Interviewer: The target is an AA1-like domain-containing protein from Penicillium, and the sequence shown may be one domain of it: MQLTSFIPVLLSTLSLTTAAPQGAPSVYKSNDLEIQGSPGGVAWRFDISAPSSENSPAFSTHCQGTSTNMTLCADKNITAQVRPLSDPHYNIWVQHHWAKWDGKYRQDFWQSGDVNVTKSTHHFQIKPNSFYGVA
The starting binder is a nanobody of 117 residues: EVQLVESGGGLVQTGGSLRLSCTASGSISNMIMMGWYRQVPGTQYELVAGILMFGETIYEDSVKGRFTISRDNAKNTLYLQMNSLKPEDTGMYYCAGLSPRGGDASWGQGTQVTVSS

Co-folded model of the target and the binder:
Amino acid sequence: MQLTSFIPVLLSTLSLTTAAPQGAPSVYKSNDLEIQGSPGGVAWRFDISAPSSENSPAFSTHCQGTSTNMTLCADKNITAQVRPLSDPHYNIWVQHHWAKWDGKYRQDFWQSGDVNVTKSTHHFQIKPNSFYGVA
Amino acid sequence: EVQLVESGGGLVQTGGSLRLSCTASGSISNMIMMGWYRQVPGTQYELVAGILMFGETIYEDSVKGRFTISRDNAKNTLYLQMNSLKPEDTGMYYCAGLSPRGGDASWGQGTQVTVSS
């Protein structure tokens, strides 16, 4: 009996990934990346910003952490994750959340992207490549 | 992927309380949003209550002060405490979760809440 599950799934998707925004998303930029890796973990910090775009607000914040977990930046709308790859490479992922009210209906949006860097990298950019929305 | 199973719905009188539970088959700690949605047939789904990855809560205006969303990451469970229930709270309640990094949305099968006058 498999026919009943697809109707709720179709009505219940939390994603609006059917179309990427055609207005180019703002590139996230950082000029002060520091990563310090060790056998016991990773410490990392960077400032990061993006100007507003057609569909996303601007942000400018400081992000830091001592783990490879997703970590909230100083701006609560920004989340970062720094994960080791094969030495000396790291992946930096950043996500921007914002919300809008349309009458009584709340819409939430998430935009994210990532880039690979090394321990000696101090400047990086992220072109967002994922966009989710919930209504 | 992660499966979500709701429980705790039922029939209650106006003014009564219910606690809904949503148990996940895997970790919920990195979901960027979890929420409870409700639907009266023939209408759009409404977000009743949501909780973001780091604990910020969201409530529809009609339930503020009466409903409380919470989660227990160790038990992989999301809760909705519903107090002072009204007939207009009647509906099918669904648990949902959104994974990061292009992950799938997960959606439970729903639990019926019926509030009699």
Which part of the target does it sit on?

Designer: A patch made mostly of strands, with a few loops at the edge. It is rich in aromatic side chains (Trp93, Trp101, Tyr105, Trp110, Tyr132), has greasy spots at Leu14, Met70 and Leu72, and carries positive charge at Lys76, Arg83, Lys104 and Arg106. In the nanobody's CDR1, Ile32 and Met33 lie against Trp110. In CDR2, Leu52 meets His97, Phe54 covers Met70, Thr71, Leu72 and Thr79, and Ile58 meets Arg106. In CDR3, Leu98 touches Leu14 and Trp110, while Arg101 hydrogen-bonds to Gln81. From the framework, Glu46 forms a salt bridge with Lys104. Binder numbers simply count along the chain, so they differ from antibody numbering schemes. Every structure and outcome we discuss is computed; none is a measurement.

Interviewer: The first substitution is P100M. What does Pro100 do in the template, and is the variant predicted to be worse at binding the target than the running best?

Designer: Pro100 is in CDR3 and rests on the target's Met70. The variant is predicted to be neither worse nor better, so the template stays as it is. Met100 keeps Met70 and reaches Trp93, and the binder's Leu98 picks up Val134, but Arg101 loses its hydrogen bond to Gln81. Perhaps the added greasy contact and the lost polar one cancel out.

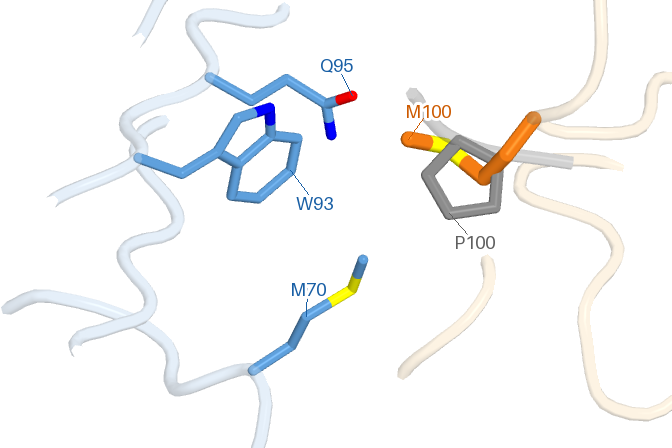
Close-up of P100M, with the old side chain in gray, the new one in orange and the target's Met70, Trp93 and Gln95 in blue. The close-ups each come from a single predicted structure, whose polar contacts are dashed; the text goes by what most predictions agree on, which may be fewer bonds.

Interviewer: Next is M33N, in CDR1. What is Met33 touching, and does the variant gain or lose predicted affinity?

Designer: Met33 lies against the target's Trp110. The variant loses affinity, and by a large margin in the prediction, so the template is kept. The model can't place Asn33 reliably, so there are no new contacts to read. A likely reason is that a polar amide is a poorer match for a large aromatic surface than methionine's greasy chain.

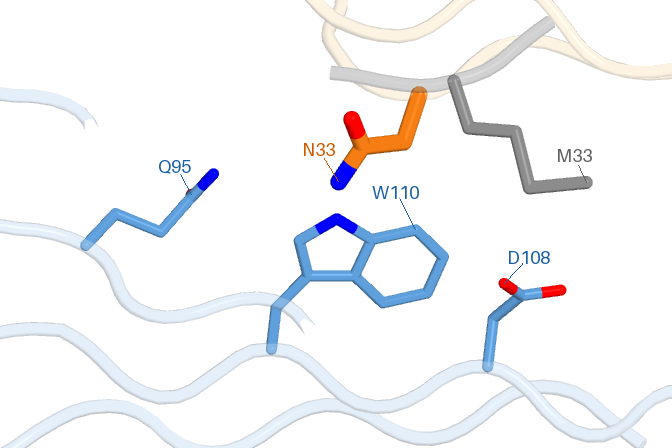
Close-up of M33N, with the target's Gln95, Asp108 and Trp110.

Interviewer: Then G97S, at the start of CDR3. Does Gly97 touch anything, and what is the predicted verdict?

Designer: Gly97 has no lasting contact with the target. The predicted verdict is neutral, and the template is unchanged. Ser97 makes no lasting contact either, which fits: a small side chain is added where little seems to depend on it.

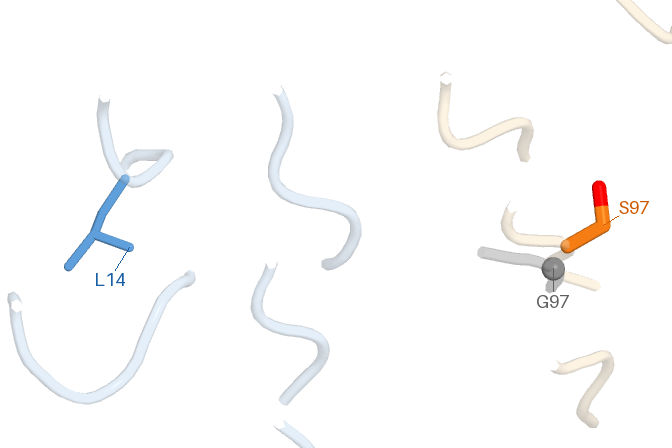
Close-up of G97S, with the target's Leu14.

Interviewer: N30M/G97Q changes CDR1 and CDR3 together. What do the old residues contribute, and does the variant look like a gain or a loss for predicted binding?

Designer: Neither Asn30 nor Gly97 holds a steady contact with the target. Even so, it is seemingly a loss, and a large one by prediction, so the template carries on. Neither Met30 nor Gln97 is placed with any confidence, so the contacts don't explain the drop. Nor can it be assigned to one substitution. Serine is tolerated at 97, but that says nothing certain about the much longer glutamine.

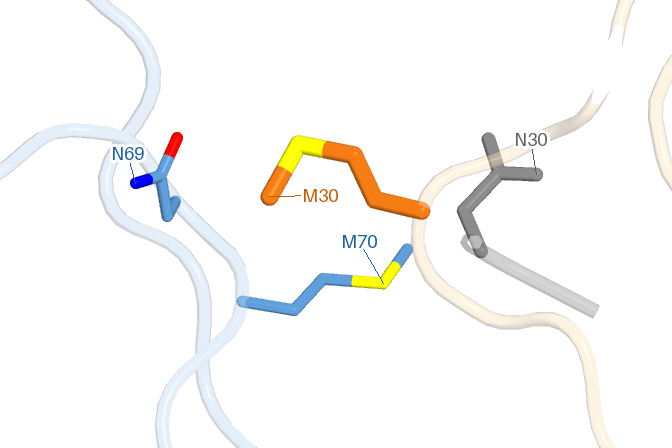
Close-up of N30M, with the target's Asn69 and Met70.

Interviewer: P100Q/A105R makes two changes in CDR3. What is there beforehand, and is the variant predicted to be a stronger partner for the target than the running best?

Designer: Pro100 rests on Met70, and Ala105 makes a small contact with the target's Leu14. Yes, this is a stronger partner in the prediction, and the variant becomes the template. Gln100 still covers Met70. The side chain of Arg105 hydrogen-bonds to the backbone of the target's Gly133, a reach that alanine doesn't have. That new bond may help, but the two changes arrive together, so neither can take the credit alone.

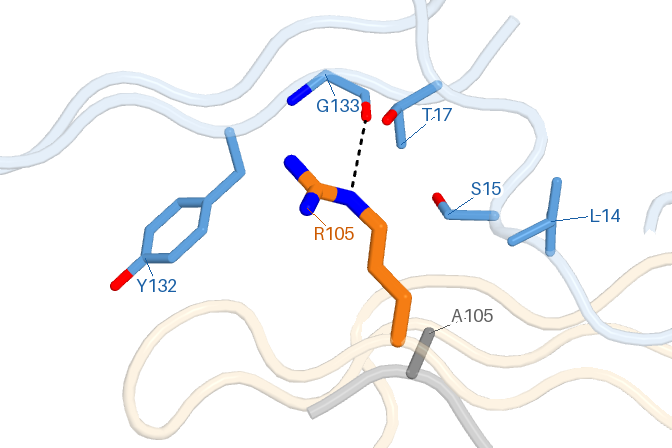
Close-up of A105R, with the target's Leu14, Ser15, Thr17, Tyr132 and Gly133.

Interviewer: Back to CDR1 with M33F. What does Met33 touch in the new template, and is predicted binding higher or lower after the change?

Designer: Met33 now touches both Asp108 and Trp110 on the target. Predicted binding is lower, so Met33 stays. Phe33 keeps Trp110 and adds Val134, but Asp108 is lost. Framework contacts go too: Gln44 leaves Tyr105, Leu47 leaves Arg106 and Glu60 leaves Lys104. The bulkier, stiffer ring may fit less well here, at the expense of its neighbors.

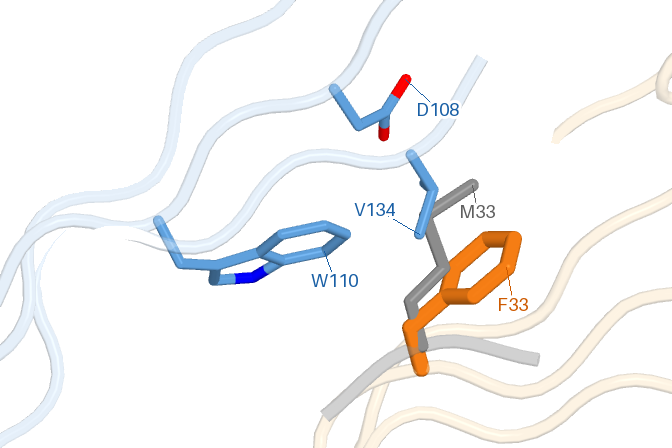
Close-up of M33F, with the target's Asp108, Trp110 and Val134.

Interviewer: L52F/I58L alters two greasy residues in CDR2. What are they doing, and is the variant predicted to be worse than the running best?

Designer: Leu52 sits on the target's His97, and Ile58 on Arg106. Yes, it is worse, and far worse in the prediction, so both residues stay. The model gives no dependable position for Phe52 or Leu58. Both substitutions keep the greasy character, so a misfit of size or shape is a reasonable guess, but the pair doesn't show which one does the harm.

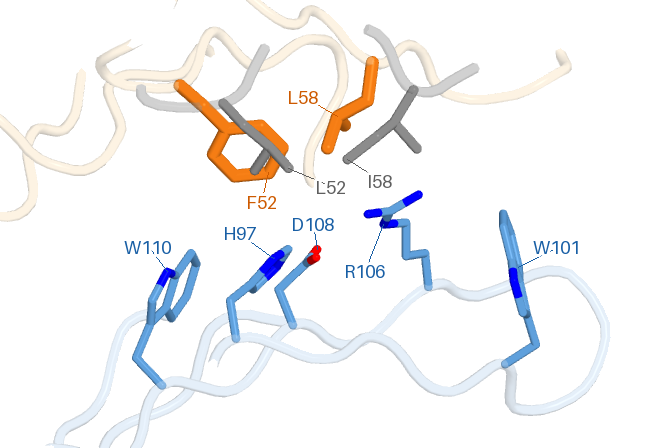
Close-up of L52F/I58L, with the target's His97, Trp101, Arg106, Asp108 and Trp110.

Interviewer: M33G removes the side chain at 33 altogether. Remind me what is at stake, and does the variant gain or lose predicted affinity?

Designer: At stake are the contacts of Met33 with Asp108 and Trp110. The variant loses a great deal of affinity by prediction, and the template holds. Gly33 has no steady contact, and the whole nanobody shifts on the target. Arg105 gains Val134, but Leu52 comes away from His97 and Glu56 loses a salt bridge with Lys76. With no side chain to fill the space by Trp110, the binder probably loses an anchor.

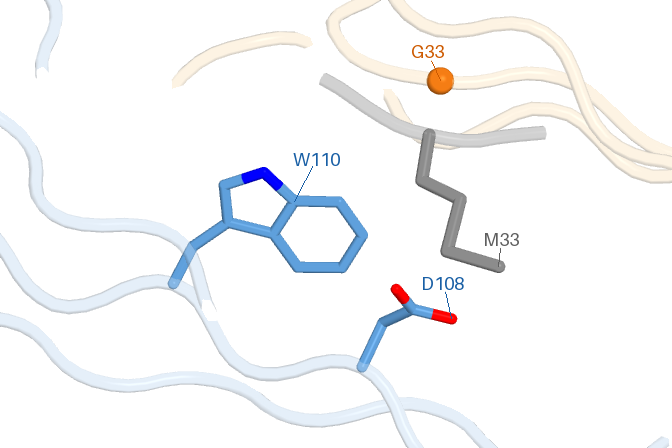
Close-up of M33G, with the target's Asp108 and Trp110.

Interviewer: F54W swaps one aromatic residue for a larger one in CDR2. What does Phe54 cover, and what is the predicted verdict?

Designer: Phe54 covers Met70, Leu72 and Thr79 on the target. The predicted verdict is detrimental, strongly so, and Phe54 remains. Trp54 actually keeps all three, adds Thr71 and hydrogen-bonds to Thr79. The only contact seen to go is the one between the binder's Glu60 and Lys104. The contacts therefore don't account for so large a drop; the extra bulk may carry a cost that they don't show.

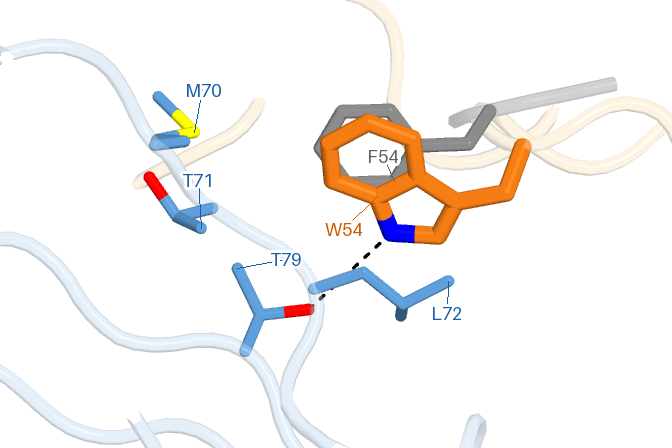
Close-up of F54W, with the target's Met70, Thr71, Leu72 and Thr79.

Interviewer: F54P is at the same position, with the same contacts to Met70, Leu72 and Thr79 in play. Does it look like a gain or a loss for predicted binding?

Designer: Seemingly a loss, again a large one by prediction, and the template is unchanged. Pro54 has no reliable placement. Proline is smaller and has no aromatic ring, so it probably can't cover the same greasy patch.

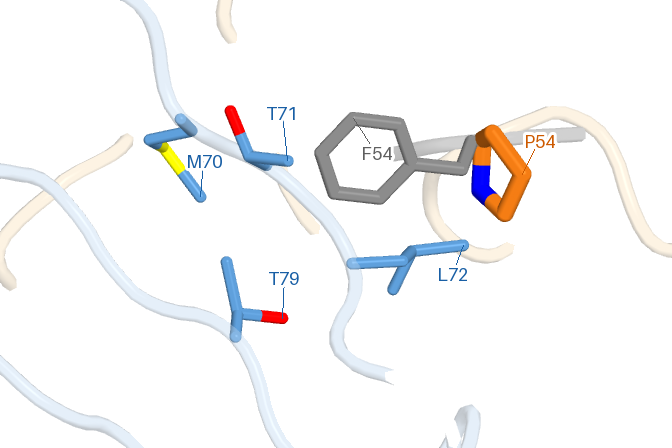
Close-up of F54P, with the target's Met70, Thr71, Leu72 and Thr79.

Interviewer: R105Y returns to the end of CDR3. What does Arg105 offer, and does the substitution give the target a stronger predicted partner?

Designer: Arg105 offers a side-chain hydrogen bond to the backbone of Gly133. Yes, the variant is a stronger partner by prediction, and it becomes the template. The binder's Tyr105 spreads over the target's Leu14, Ser15, Leu16 and Val134, and its side chain hydrogen-bonds to the backbone of Ala135. The binder's Tyr45 also gains Leu14. Tyrosine can offer a broad aromatic face and a polar hydroxyl at once, which seems to suit this mixed edge. Here the change stands alone, so the gain belongs to it.

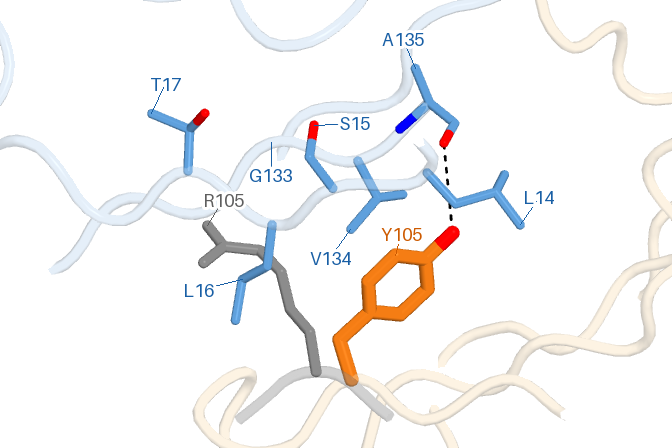
Close-up of R105Y, with the target's Leu14, Ser15, Leu16, Thr17, Gly133, Val134 and Ala135.

Interviewer: I32Q puts a polar residue into CDR1. What does Ile32 touch, and is predicted binding higher or lower afterwards?

Designer: Ile32 lies on Trp110. Predicted binding is higher, and this variant is the template from here on. Gln32 gives up Trp110 and hydrogen-bonds to the target's Gln95 and Tyr132. Those polar partners probably make better use of an amide than of a purely greasy side chain. This is also a single change, so the gain is its own.

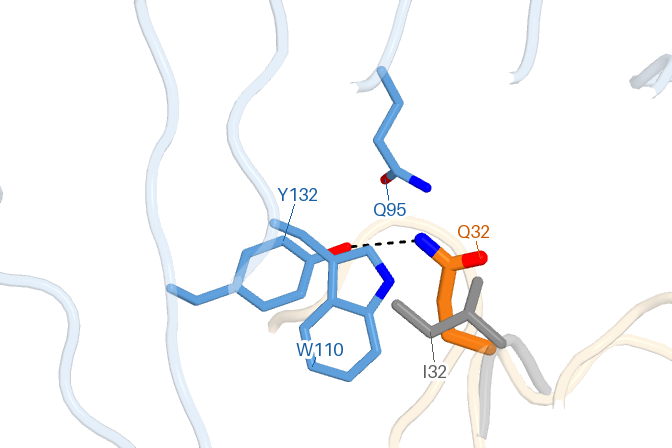
Close-up of I32Q, with the target's Gln95, Trp110 and Tyr132.

Interviewer: R101S shortens a charged residue in CDR3. What does Arg101 do, and is the variant predicted to be worse than the running best?

Designer: Arg101 lies on Met70 and Trp93 and hydrogen-bonds to Gln81, although it also sits near the target's Arg83, which has the same charge. Yes, the variant is worse by prediction, and Arg101 stays. Ser101 makes only a faint contact with Tyr132, and the binder's Tyr37 loses Ala135. Serine is probably too short to replace what arginine reaches, which seems to outweigh any relief from the nearby charge.

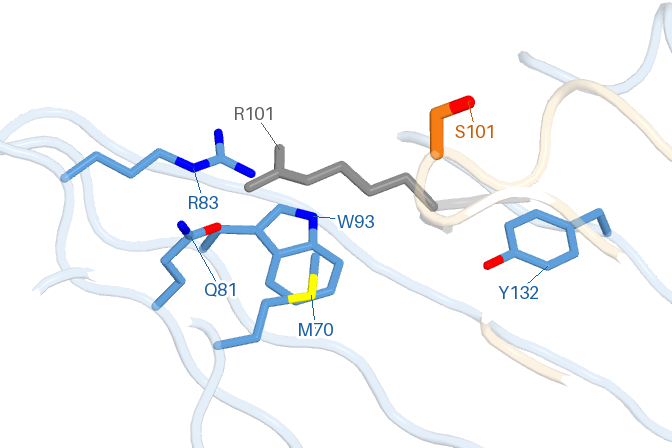
Close-up of R101S, with the target's Met70, Gln81, Arg83, Trp93 and Tyr132.

Interviewer: R101S/Y105R combines that change with a return to arginine at 105. Given Arg101's contacts and Tyr105's cover over Leu14, Ser15, Leu16 and Val134, does the variant gain or lose predicted affinity?

Designer: Neither; predicted affinity is about the same, and the template stays. Ser101 again has only a faint contact with Tyr132. Arg105 touches Val134, and its side chain hydrogen-bonds to the backbone of Ala135. The nanobody shifts, the backbone of Gln100 hydrogen-bonds to Tyr132, and Tyr37 loses Ala135. The new position may make up for what is lost, but the contacts don't settle it.

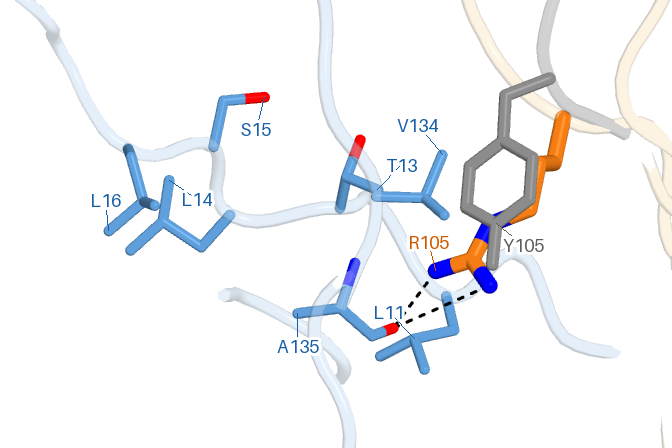
Close-up of Y105R, with the target's Leu11, Thr13, Leu14, Ser15, Leu16, Val134 and Ala135.

Interviewer: L52T/Y105H touches CDR2 and CDR3, where Leu52 sits on His97 and Tyr105 covers the Leu14 to Val134 edge. What is the predicted verdict?

Designer: Detrimental, by a wide margin in the prediction, so the template is retained. Neither Thr52 nor His105 is placed with confidence. Both are smaller than the residues they replace, and lost greasy cover is a plausible cause, but the blame can't be divided between them.

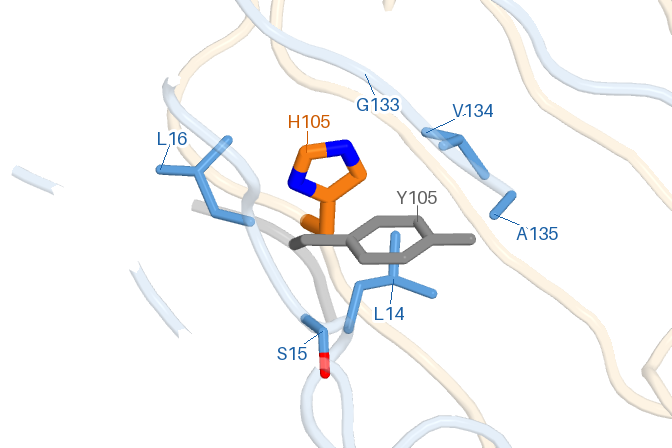
Close-up of Y105H, with the target's Leu14, Ser15, Leu16, Gly133, Val134 and Ala135.

Interviewer: Q100L/Y105S is another pair in CDR3, with Gln100 on Met70 and Tyr105 in the same place as before. Does it look like a gain or a loss for predicted binding?

Designer: Seemingly a loss by prediction, and the template stands. Leu100 still covers Met70, but Ser105 has no steady contact, the nanobody shifts, and Tyr37 loses Ala135. Serine is too small to cover what tyrosine covers, which may be the larger part of the loss, though the pair doesn't prove it.

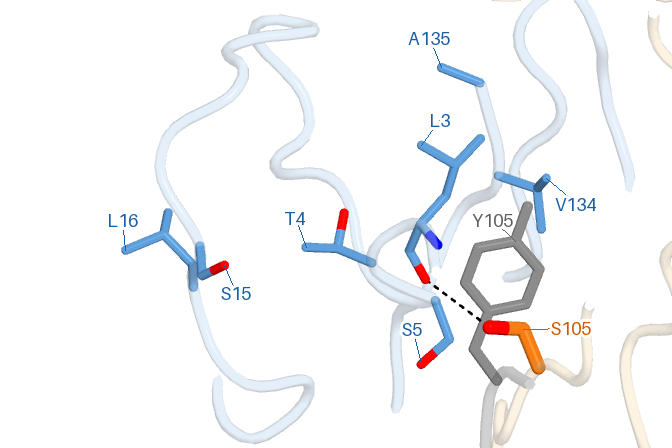
Close-up of Y105S, with the target's Leu3, Thr4, Ser5, Ser15, Leu16, Val134 and Ala135.

Interviewer: Which design is the overall best, then?

Designer: The template that came out of I32Q. It differs from the start by I32Q/P100Q/A105Y and is predicted to bind far better than the starting nanobody: EVQLVESGGGLVQTGGSLRLSCTASGSISNMQMMGWYRQVPGTQYELVAGILMFGETIYEDSVKGRFTISRDNAKNTLYLQMNSLKPEDTGMYYCAGLSQRGGDYSWGQGTQVTVSS

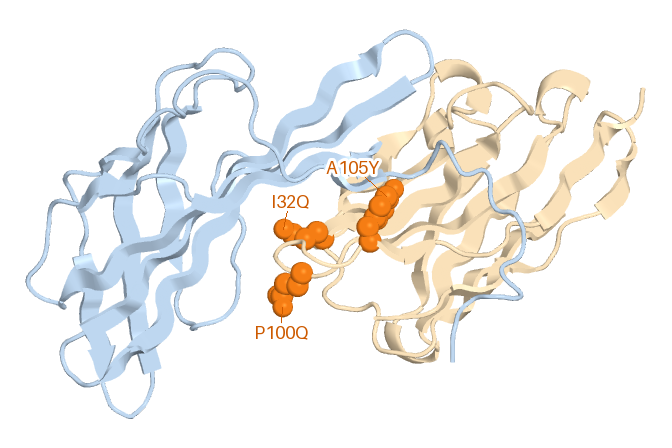
The whole final complex, with the target in pale blue, the binder in pale orange and the side chains that differ from the start as orange spheres.

Interviewer: What does this target want from a binder?

Designer: The predictions favor a binder that matches each part of the patch with its own kind of side chain. At 33, beside Trp110 and Asp108, they favor methionine: asparagine, phenylalanine and glycine all fall short, so a flexible, greasy, mid-sized chain seems right. One position earlier, at 32, they favor glutamine, which can bond to Gln95 and Tyr132. At 54, over Met70, Leu72 and Thr79, they favor phenylalanine, with tryptophan and proline both far worse.

At 105, they favor a large side chain that can both cover Leu14, Leu16 and Val134 and form a hydrogen bond. Tyrosine beats arginine directly, while histidine and serine appear only in losing pairs. At 101, arginine beats serine when changed alone, though that loss disappears when arginine also replaces Tyr105. Position 100 looks more forgiving: proline and methionine rank alike, and glutamine arrives only alongside another change.

Leu52 and Ile58 are best left alone for now, since the variants that alter them do badly, but always in pairs. What to avoid is a small or poorly fitting side chain at 33, 54 or 105, and the assumption that more contacts mean stronger binding. F54W adds contacts and is still predicted to be far worse.